# Nanobody substitutions against a DUF5666 domain-containing protein

The target is a DUF5666 domain-containing protein from Cyanophyceae.

Target sequence: MIEVTGTIDKQDVGVGTWVIKATDGTVYELRQLPNDLKQKGLKAVVTGTVLEDAMSIAMVGPILSVTKAATL

Starting nanobody, numbered sequentially along the chain: QVQLQESGGGLVQAGGSLRLSCAASGSIYRINNMGWYRQAPGKEREFVATILSSGSTTYADSVKGRFTISRDNAKNTVYLQMNSLKPEDTAVYYCAVQARLLGRSGPYQAYWGQGTQVTVSS

In silico complex, binder last:
């Protein structure tokens, strides 16, 4: 379980992949991001579990399965 | 540090075959996803295929049945066997890996190669 603060963005590989650009510079691919947080440029805090064996099409970085999320 | 070296690109006639290779080197602890991507002039980069360390694969619809991704975990190398090539397959092909480095904790990071040109003539 980790908490990530950053900016929501959408990457254009495939049908598009939602990411969070963390304040430490890490870009996380997001799984199960709530629809109301699917806005490019939105500042947010997401909590979830890093998936270590999940398939990735976007190949942007680590994959975070979101369990909680809030806008800032 | 991770360095990715693609090879196997070149010029081939339509209907022909090529095999791409990409070796990952450096202080690597583990590689999860390995994949191939391509970018044609004036177009956005697109997904081609990916493979997990378990051997599970996913392909873009445009290459299914023609391309086969594989990996050799002992060599940290991913391959793309490209058969029945078409002019629309012409692009720079990039490999990418999701890796964790030795001596570091934290999540996997993504690393990208510099690309290899594939040109399919009619």
């Amino acid at each position: 379980m980790i908490e990530v603060t950053g900016t929501i963005d959408k990457q254009d590989v495939g049908v598009g992949t939602w990411v969070i650009k963390a304040t430490d510079g890490t870009v996380y691919e997001l799984r199960q991001l709530p629809n109301d947080l699917k806005q490019k440029g939105l500042k947010a805090v997401v909590t979830g579990t890093v998936l270590e064996d999940a398939m990735s099409i976007a190949m942007v970085g680590p994959i975070l399965s979101v369990t909680k999320a809030a806008t800032l | 540090q991770v360095q990715l070296q693609e090879s196997g690109g070149g010029l081939v006639q339509a209907g022909g075959s090529l095999r791409l290779s990409c070796a990952a080197s450096g202080s690597i602890y583990r590689i999860n996803n390995m994949g191939w991507y391509r970018q044609a002039p004036g177009k956005e980069r697109e997904f081609v295929a990916t493979i997990l360390s378990s051997g599970s694969t996913t392909y873009a619809d445009s290459v299914k049945g023609r391309f086969t991704i594989s990996r050799d975990n002992a060599k940290n190398t991913v391959y793309l066997q490209m058969n029945s090539l078409k002019p629309e397959d012409t692009a720079v092909y990039y490999c990418a890996v999701q890796a964790r480095l030795l001596g570091r904790s934290g999540p996997y990071q993504a690393y990208w190669g510099q690309g290899t040109q594939v040109t399919v003539s009619s």

Nothing here has been tested at the bench: the structures and all effects on binding are computed predictions.

## The CDR3 edge and CDR2

Trial 1 changes the nanobody's Pro107 to Thr, and the predicted effect is neutral. In CDR3, the proline lies against target Tyr28 and Pro62. Threonine keeps the Pro62 contact and trades Tyr28 for Val50, which suggests that either compact side chain can serve here. The starting design remains the parent, the design on which the next trial builds.

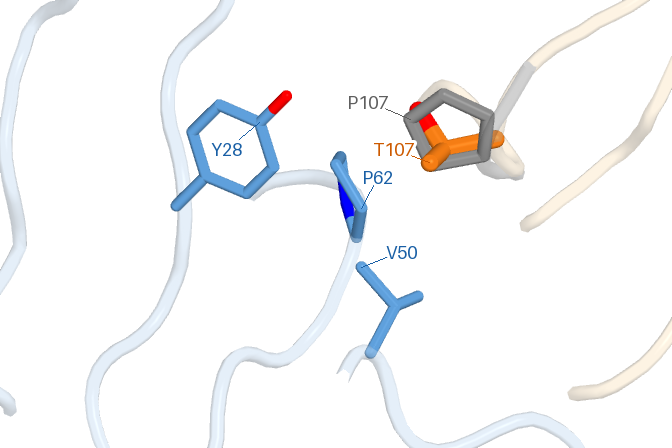
Pro107 to Thr beside target Tyr28, Val50 and Pro62, with the old side chain in gray, the new one in orange and target residues in blue. Dashes in these pictures mark polar contacts in a single prediction; only those that persist from model to model count as bonds in the text.

Trial 2 combines Thr57 to Ser in CDR2 with Gln109 to Asn in CDR3, giving a better predicted binder. Binder residue 57 only grazes target Met55, before and after. Residue 109 brushes target Thr26 and Pro62, and as asparagine also Gly61. Both side chains shrink and stay polar, but such faint contacts neither explain the gain nor show which substitution matters. Both are carried forward.

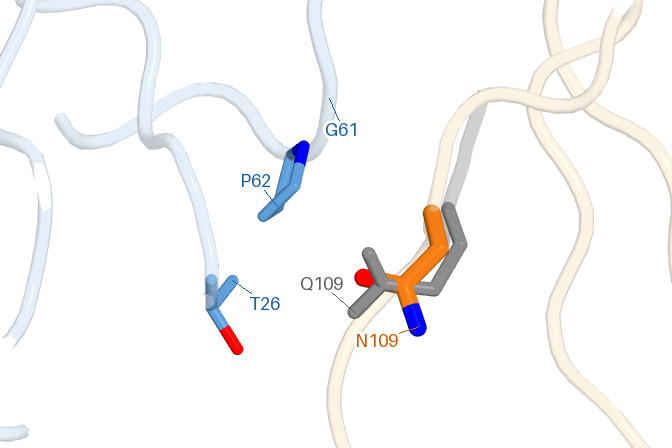
Gln109 to Asn near target Thr26, Gly61 and Pro62.

## Around target Ala54 to Val60

Trial 3 makes Met34 to Glu and Ala96 to Trp, and the result is a far poorer predicted binder. In the parent, Ala96 of CDR3 rests against target Met59, which Met34 of CDR1 touches lightly. The variant cannot be placed reliably on the target. Tryptophan may crowd the methionine, or glutamate may bring a charge into the nanobody's core. Neither is kept.

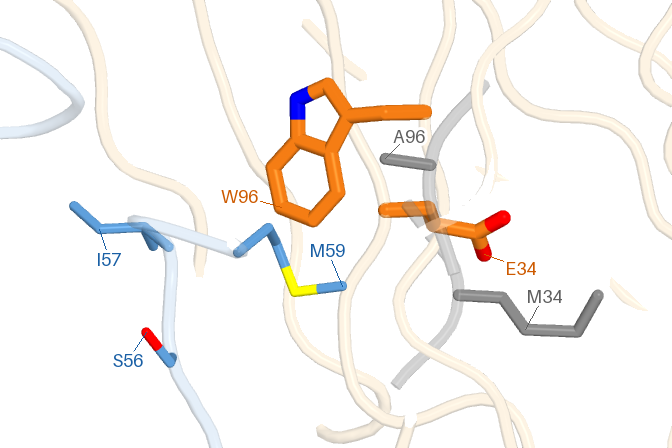
Ala96 to Trp and Met34 to Glu, with target Ser56, Ile57 and Met59.

In trial 4, Asn32 to Lys and Asn33 to Ile together have a strongly negative predicted effect. Both CDR1 asparagines hydrogen-bond to the target's backbone, Asn32 at Glu52 and Ala54, and Asn33 at Ala54 and Ser56. Asn33 also contacts target Met55 and Met59. No dependable binding geometry emerges for the variant, perhaps because isoleucine has no polar group and lysine has a different reach. The parent stands.

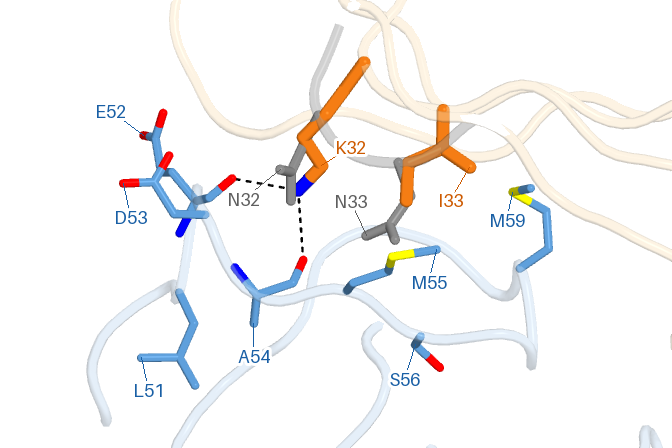
Asn33 to Ile and Asn32 to Lys along target Leu51 to Ser56 and Met59.

Ala110 to Val, in trial 5, leaves predicted binding about level. The CDR3 alanine touches target Met59 and Val60, and valine extends this to Gly61. Elsewhere, binder Thr58 meets target Ile57, while binder Trp112 loses its nonpolar contact with Met59. The gains and losses may cancel, and alanine stays.

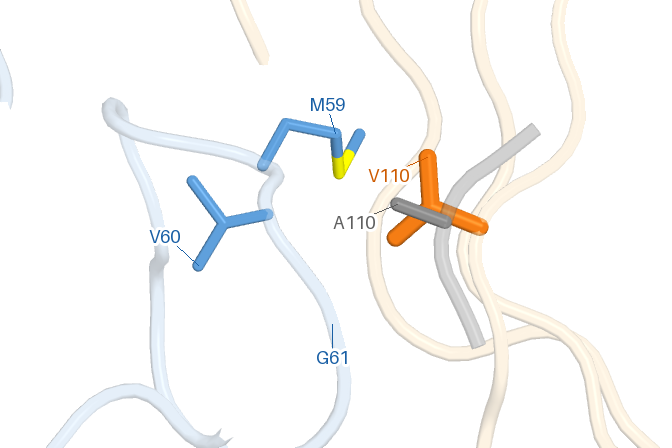
Ala110 to Val against target Met59, Val60 and Gly61.

## CDR3 at target Glu52

Trial 6 changes Arg100 to Glu, and the predicted effect is positive. The CDR3 arginine forms a salt bridge with target Glu52, whereas glutamate puts two negative charges close together, so charge pairing cannot explain the result.

The neighbors offer a clue. Binder Tyr108 leaves target Glu52, settles against Val50 and hydrogen-bonds to the Leu51 backbone. Binder Gln98 gains contact with target Met59, although Asn32 loses its bond to target Ala54. A better-seated CDR3 may outweigh the repulsion. Glu100 joins the parent.

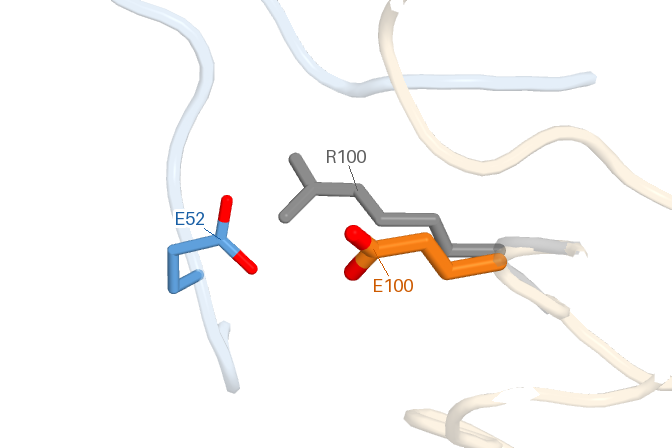
Arg100 to Glu opposite target Glu52.

## CDR1, CDR2 and CDR3 along the target loop

With Asn33 to Arg and Gln98 to Arg, trial 7 yields a much poorer predicted binder. In the parent, both residues touch target Met59 and hydrogen-bond to the target's backbone, Asn33 at Ala54 and Gln98 at Gly61. The variant's position on the target is uncertain. Two long, positive side chains may not fit where neutral amides sat, and both are dropped.

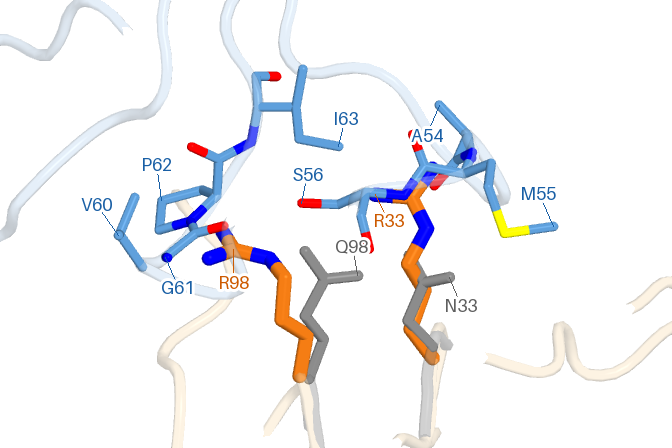
Gln98 to Arg and Asn33 to Arg, with the variant laid onto the parent's pose, near target Ala54 to Ser56 and Val60 to Ile63.

Trial 8 tests Leu52 to Lys in CDR2, with a strongly negative predicted effect. Leucine lies against target Asp53 and Met55. Lysine keeps only Met55 and forms no salt bridge with the aspartate. Binder Asn33 and Gln98 lose their bonds to target Ala54 and Gly61, and binder Thr50 leaves Met55. New contacts, from binder Arg45 to target Gly14 and from Pro107 to target Thr26, suggest that the nanobody has shifted. Leucine is retained.

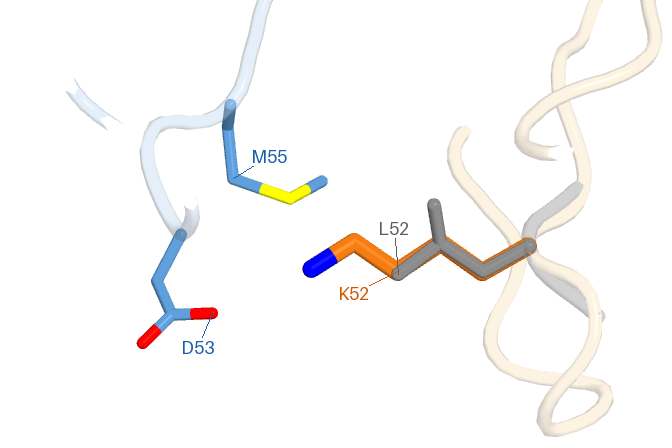
Leu52 to Lys beside target Asp53 and Met55, with the parent laid onto the new pose.

Trial 9 pairs Asn33 to Glu with Ser53 to Gly, and this variant is a far poorer predicted binder. The parent's Asn33 bonds to the target's Ala54 backbone, while Ser53 in CDR2 only skims target Asp53. No trustworthy arrangement of the new complex is found. A carboxylate cannot donate a hydrogen bond as an amide does, and glycine may loosen CDR2, so either could be responsible. The parent is unchanged.

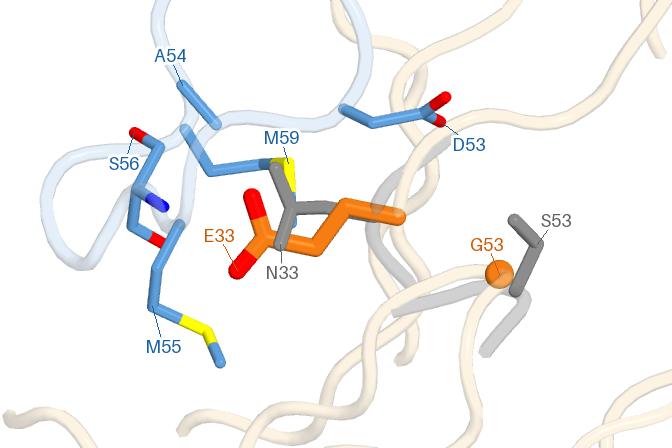
Asn33 to Glu and Ser53 to Gly, with the variant laid onto the parent's pose, near target Asp53 to Ser56 and Met59.

For trial 10, Arg30 to Ser and Asn33 to Tyr, the predicted effect is strongly negative. Arg30 in CDR1 has just a glancing contact with target Glu52, while Asn33 sits against target Ala54 and Met59. Once again the complex is not modelled with any certainty. An aromatic ring may be too bulky at position 33, although a contribution from Ser30 cannot be excluded. The pair is set aside.

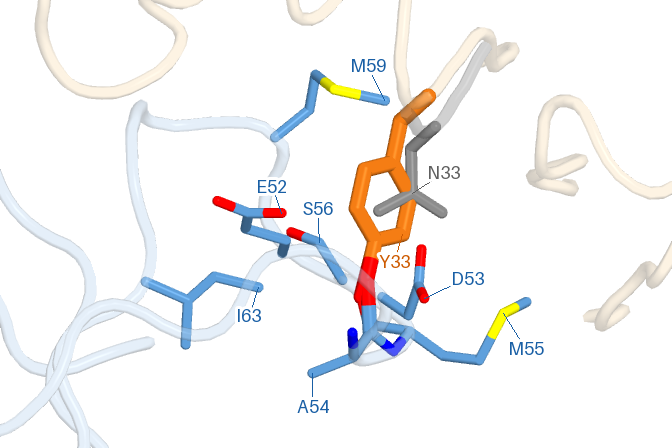
Asn33 to Tyr among target Glu52 to Ser56, Met59 and Ile63.

Trial 11 makes Gln98 to Arg alone and produces a much poorer predicted binder. Arginine keeps glutamine's contacts with target Met59 and Gly61, reaches Ile63 and adds a hydrogen bond to the Ala54 backbone. However, binder Asn33 loses its own bond to Ala54, Leu52 leaves target Asp53, and Tyr108 returns to target Glu52. Arginine seems to gain contacts at its neighbors' expense, so Gln98 stays.

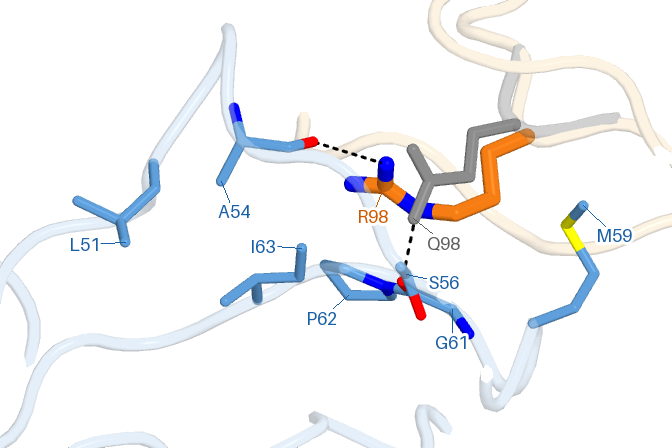
Gln98 to Arg among target Ala54, Met59, Gly61 and Ile63.

Trial 12 introduces Asn33 to Gln and Leu102 to Arg, and the variant is a better predicted binder. Glutamine keeps the amide and is one methylene longer. Its backbone hydrogen bond goes to target Ser56 instead of Ala54, and it lies against Met55 and Ser56 as well as Met59. Binder Tyr108 gains contact with target Leu51, while Leu52 loses target Asp53.

Residue 102 in CDR3 has no lasting target contact in either form. Gln33 is therefore the likelier source of the gain, though it is not tested alone. Both substitutions enter the parent.

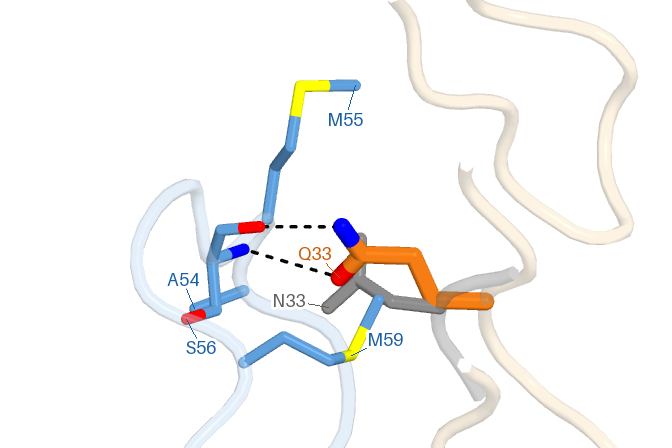
Asn33 to Gln against target Ala54, Met55, Ser56 and Met59.

## CDR3 between target Val50 and Ile63

In trial 13, Gln98 to Arg with Arg104 to Gly has a negative predicted effect. Arg98 hydrogen-bonds to the target's backbone at Ala54 instead of Gly61, and spreads across Ser56, Met59, Gly61 and Ile63. Binder Tyr108 loses its contact with target Leu51 and its bond to the Ile63 backbone. Position 104 makes no stable contact either way, so disturbance by Arg98 is the more plausible cause. Neither is adopted.

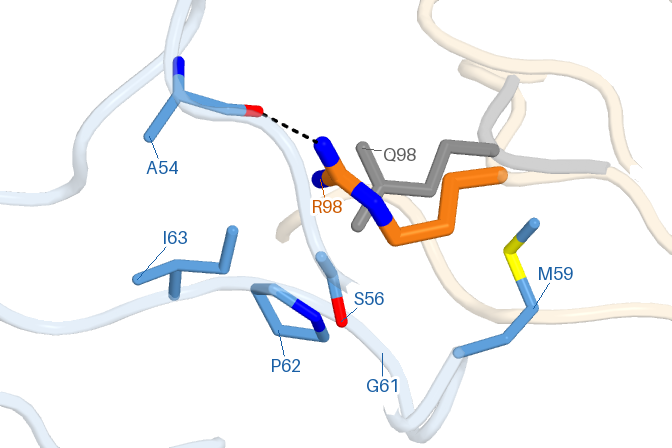
Gln98 to Arg near target Ala54, Ser56, Met59, Gly61 and Ile63.

Trial 14 couples Gln98 to Arg with Ser105 to Pro, giving a poorer predicted binder. Arginine keeps the bond to target Gly61 and adds one to Ala54, but binder Pro107 and Tyr108 both lose touch with target Val50. Residue 105 has no persistent contact before or after, though proline could alter the shape of CDR3. The parent is retained.

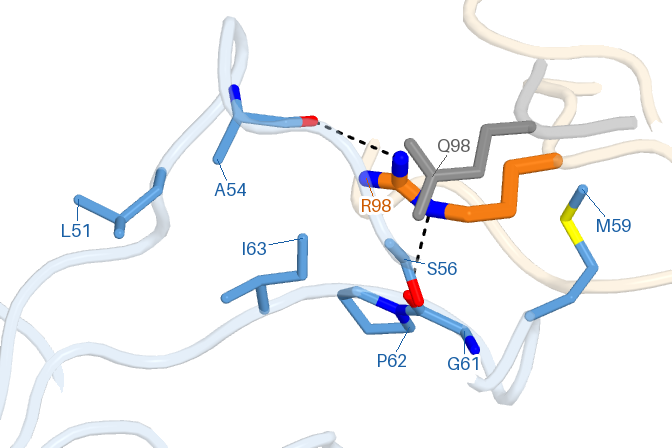
Gln98 to Arg with target Ala54, Ser56, Met59, Gly61 and Ile63.

Trial 15 changes Glu100 back to Arg, and the predicted effect is strongly negative. The salt bridge with target Glu52 returns, but binder Gln98 loses contact with target Met59, and Pro107 and Tyr108 leave target Val50. This largely mirrors trial 6, supporting the inference that the fit of CDR3 matters more than this charge pair. Glu100 stays.

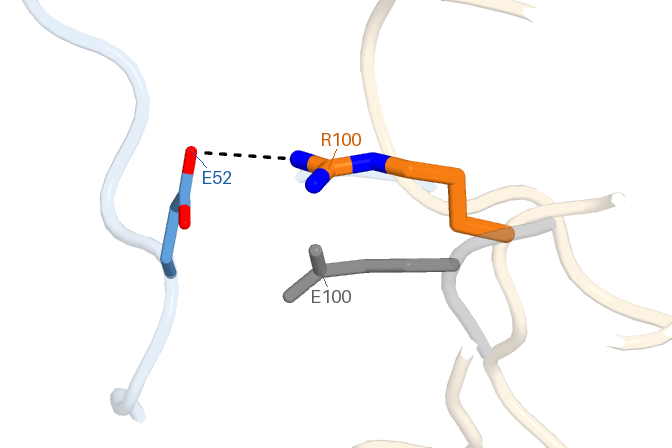
Glu100 to Arg facing target Glu52.

Gln98 to Arg on its own, now in the parent carrying Gln33, makes trial 16 a poorer predicted binder. Arginine again adds target Ala54 and Ile63 to glutamine's contacts, while binder Pro107 loses target Val50. Binder Glu44 and Glu100 move away from the like charges of target Asp12 and Glu52, but this relief is apparently not enough. The substitution is rejected, having now been unfavorable by itself in two parents.

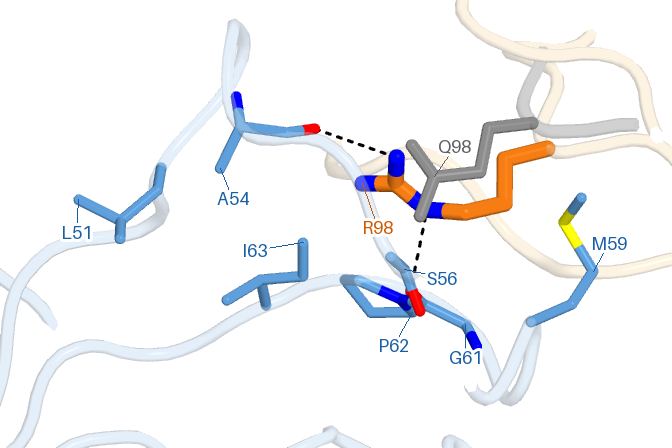
Gln98 to Arg beside target Leu51, Ala54, Met59, Gly61 and Ile63.

Trial 17 tries Ala110 to Pro, with a roughly neutral predicted effect. Like valine, proline keeps target Met59 and Val60 and adds Gly61. Binder Trp112 loses its hydrogen bond to the Met59 backbone, and Glu44 moves away from target Asp12. The site appears to accept a slightly larger nonpolar residue without benefiting from it. Alanine remains.

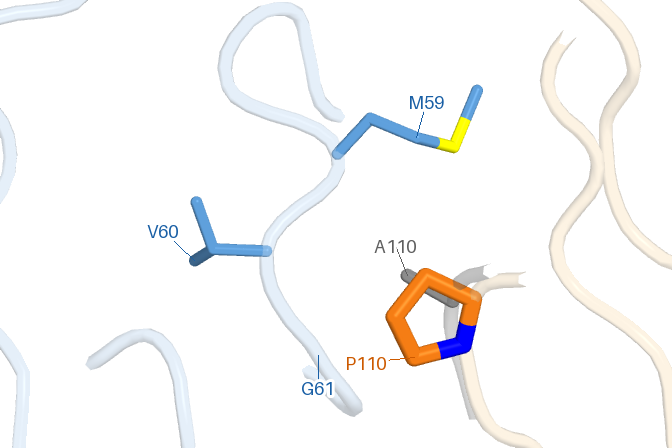
Ala110 to Pro next to target Met59, Val60 and Gly61.

## CDR2 and CDR3 by the target methionines

Trial 18 makes Leu52 to Pro and Ser57 to Asp, resulting in a far poorer predicted binder. In the parent, Leu52 rests on target Met55 and Ser57 grazes it. The variant has no reliably modelled placement. Proline could distort CDR2 and remove leucine's nonpolar surface, while aspartate brings a charge near the methionine. Their effects cannot be separated, and neither is kept.

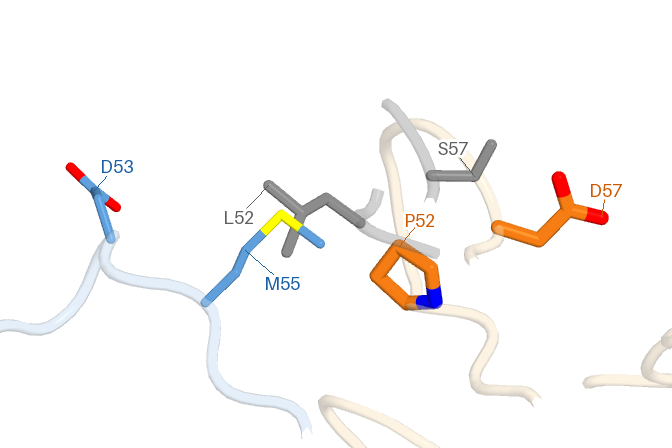
Leu52 to Pro and Ser57 to Asp near target Asp53 and Met55.

Trial 19 joins Gln98 to Arg with Asn109 to Gln, and the predicted effect is negative. Arg98 still touches target Met59 but exchanges the Gly61 backbone bond for one to Ala54. Gln109 brushes target Thr26 and Pro62 without asparagine's light contacts at Val60 and Gly61. Binder Tyr108 loses target Val50, Leu51 and its bond to Ile63. Arg98 alone is already unfavorable, so the role of Gln109 is unclear. The parent stands.

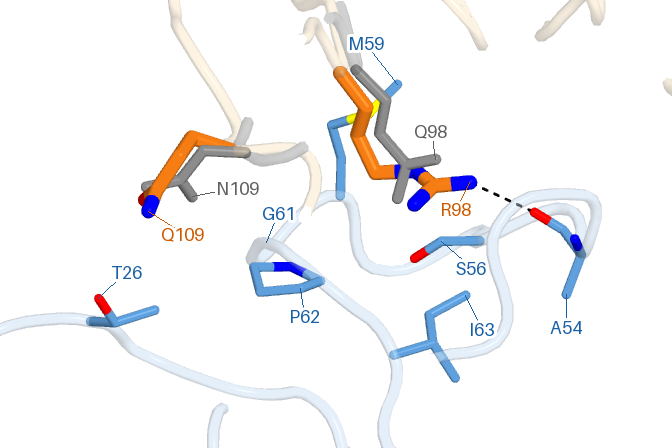
Gln98 to Arg and Asn109 to Gln, with target Thr26, Ala54, Met59, Gly61 and Ile63.

## What the target asks of a binder

The best design overall comes from trial 12 and carries Asn33 to Gln, Thr57 to Ser, Arg100 to Glu, Leu102 to Arg and Gln109 to Asn. It is a far better predicted binder than the starting nanobody, although confidence in its modelled interface is only moderate.

Final sequence: QVQLQESGGGLVQAGGSLRLSCAASGSIYRINQMGWYRQAPGKEREFVATILSSGSSTYADSVKGRFTISRDNAKNTVYLQMNSLKPEDTAVYYCAVQAELRGRSGPYNAYWGQGTQVTVSS

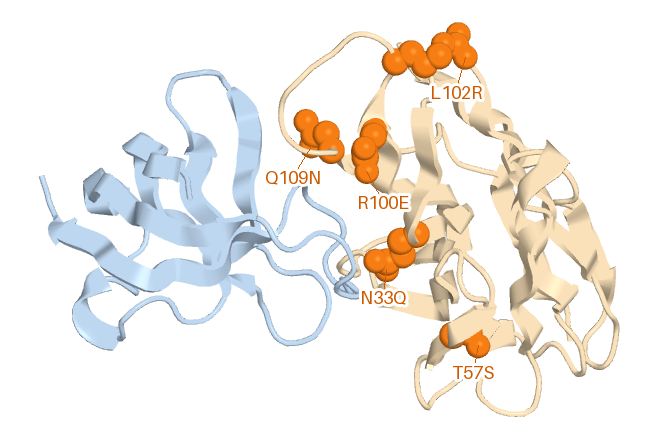
The whole final complex, with the target in pale blue, the binder in pale orange and side chains that differ from the start as orange spheres.

The predictions favor nonpolar contact with the target loop from Leu51 to Pro62, together with hydrogen bonds to its backbone. Target Met59 is central, met by binder Gln33, Tyr37, Ala96, Gln98, Ala110 and Trp112. Binder Thr50, Leu52 and Thr58 cover target Met55, and Phe47 lies against target Ile57. The framework residues Tyr37 and Trp112 also bond to the target's backbone, though neither is varied here.

Neutral amides are favored at binder positions 33 and 98, where glutamines bond to the backbone of target Ser56 and Gly61. Leucine is favored at 52. Glutamate is preferred to arginine at 100, apparently because Tyr108 can then lie against target Val50. Position 107 accepts proline or threonine, and 110 accepts alanine, valine or proline.

The clearest substitutions to avoid are Arg98, Lys52 and Arg100, each unfavorable alone. Charged, aromatic or branched residues at 33, Trp96 and Pro52 are also suspect, but appear only alongside other substitutions. On this target, the predictions favor preserving the fit of neighboring residues over adding a salt bridge or a longer side chain.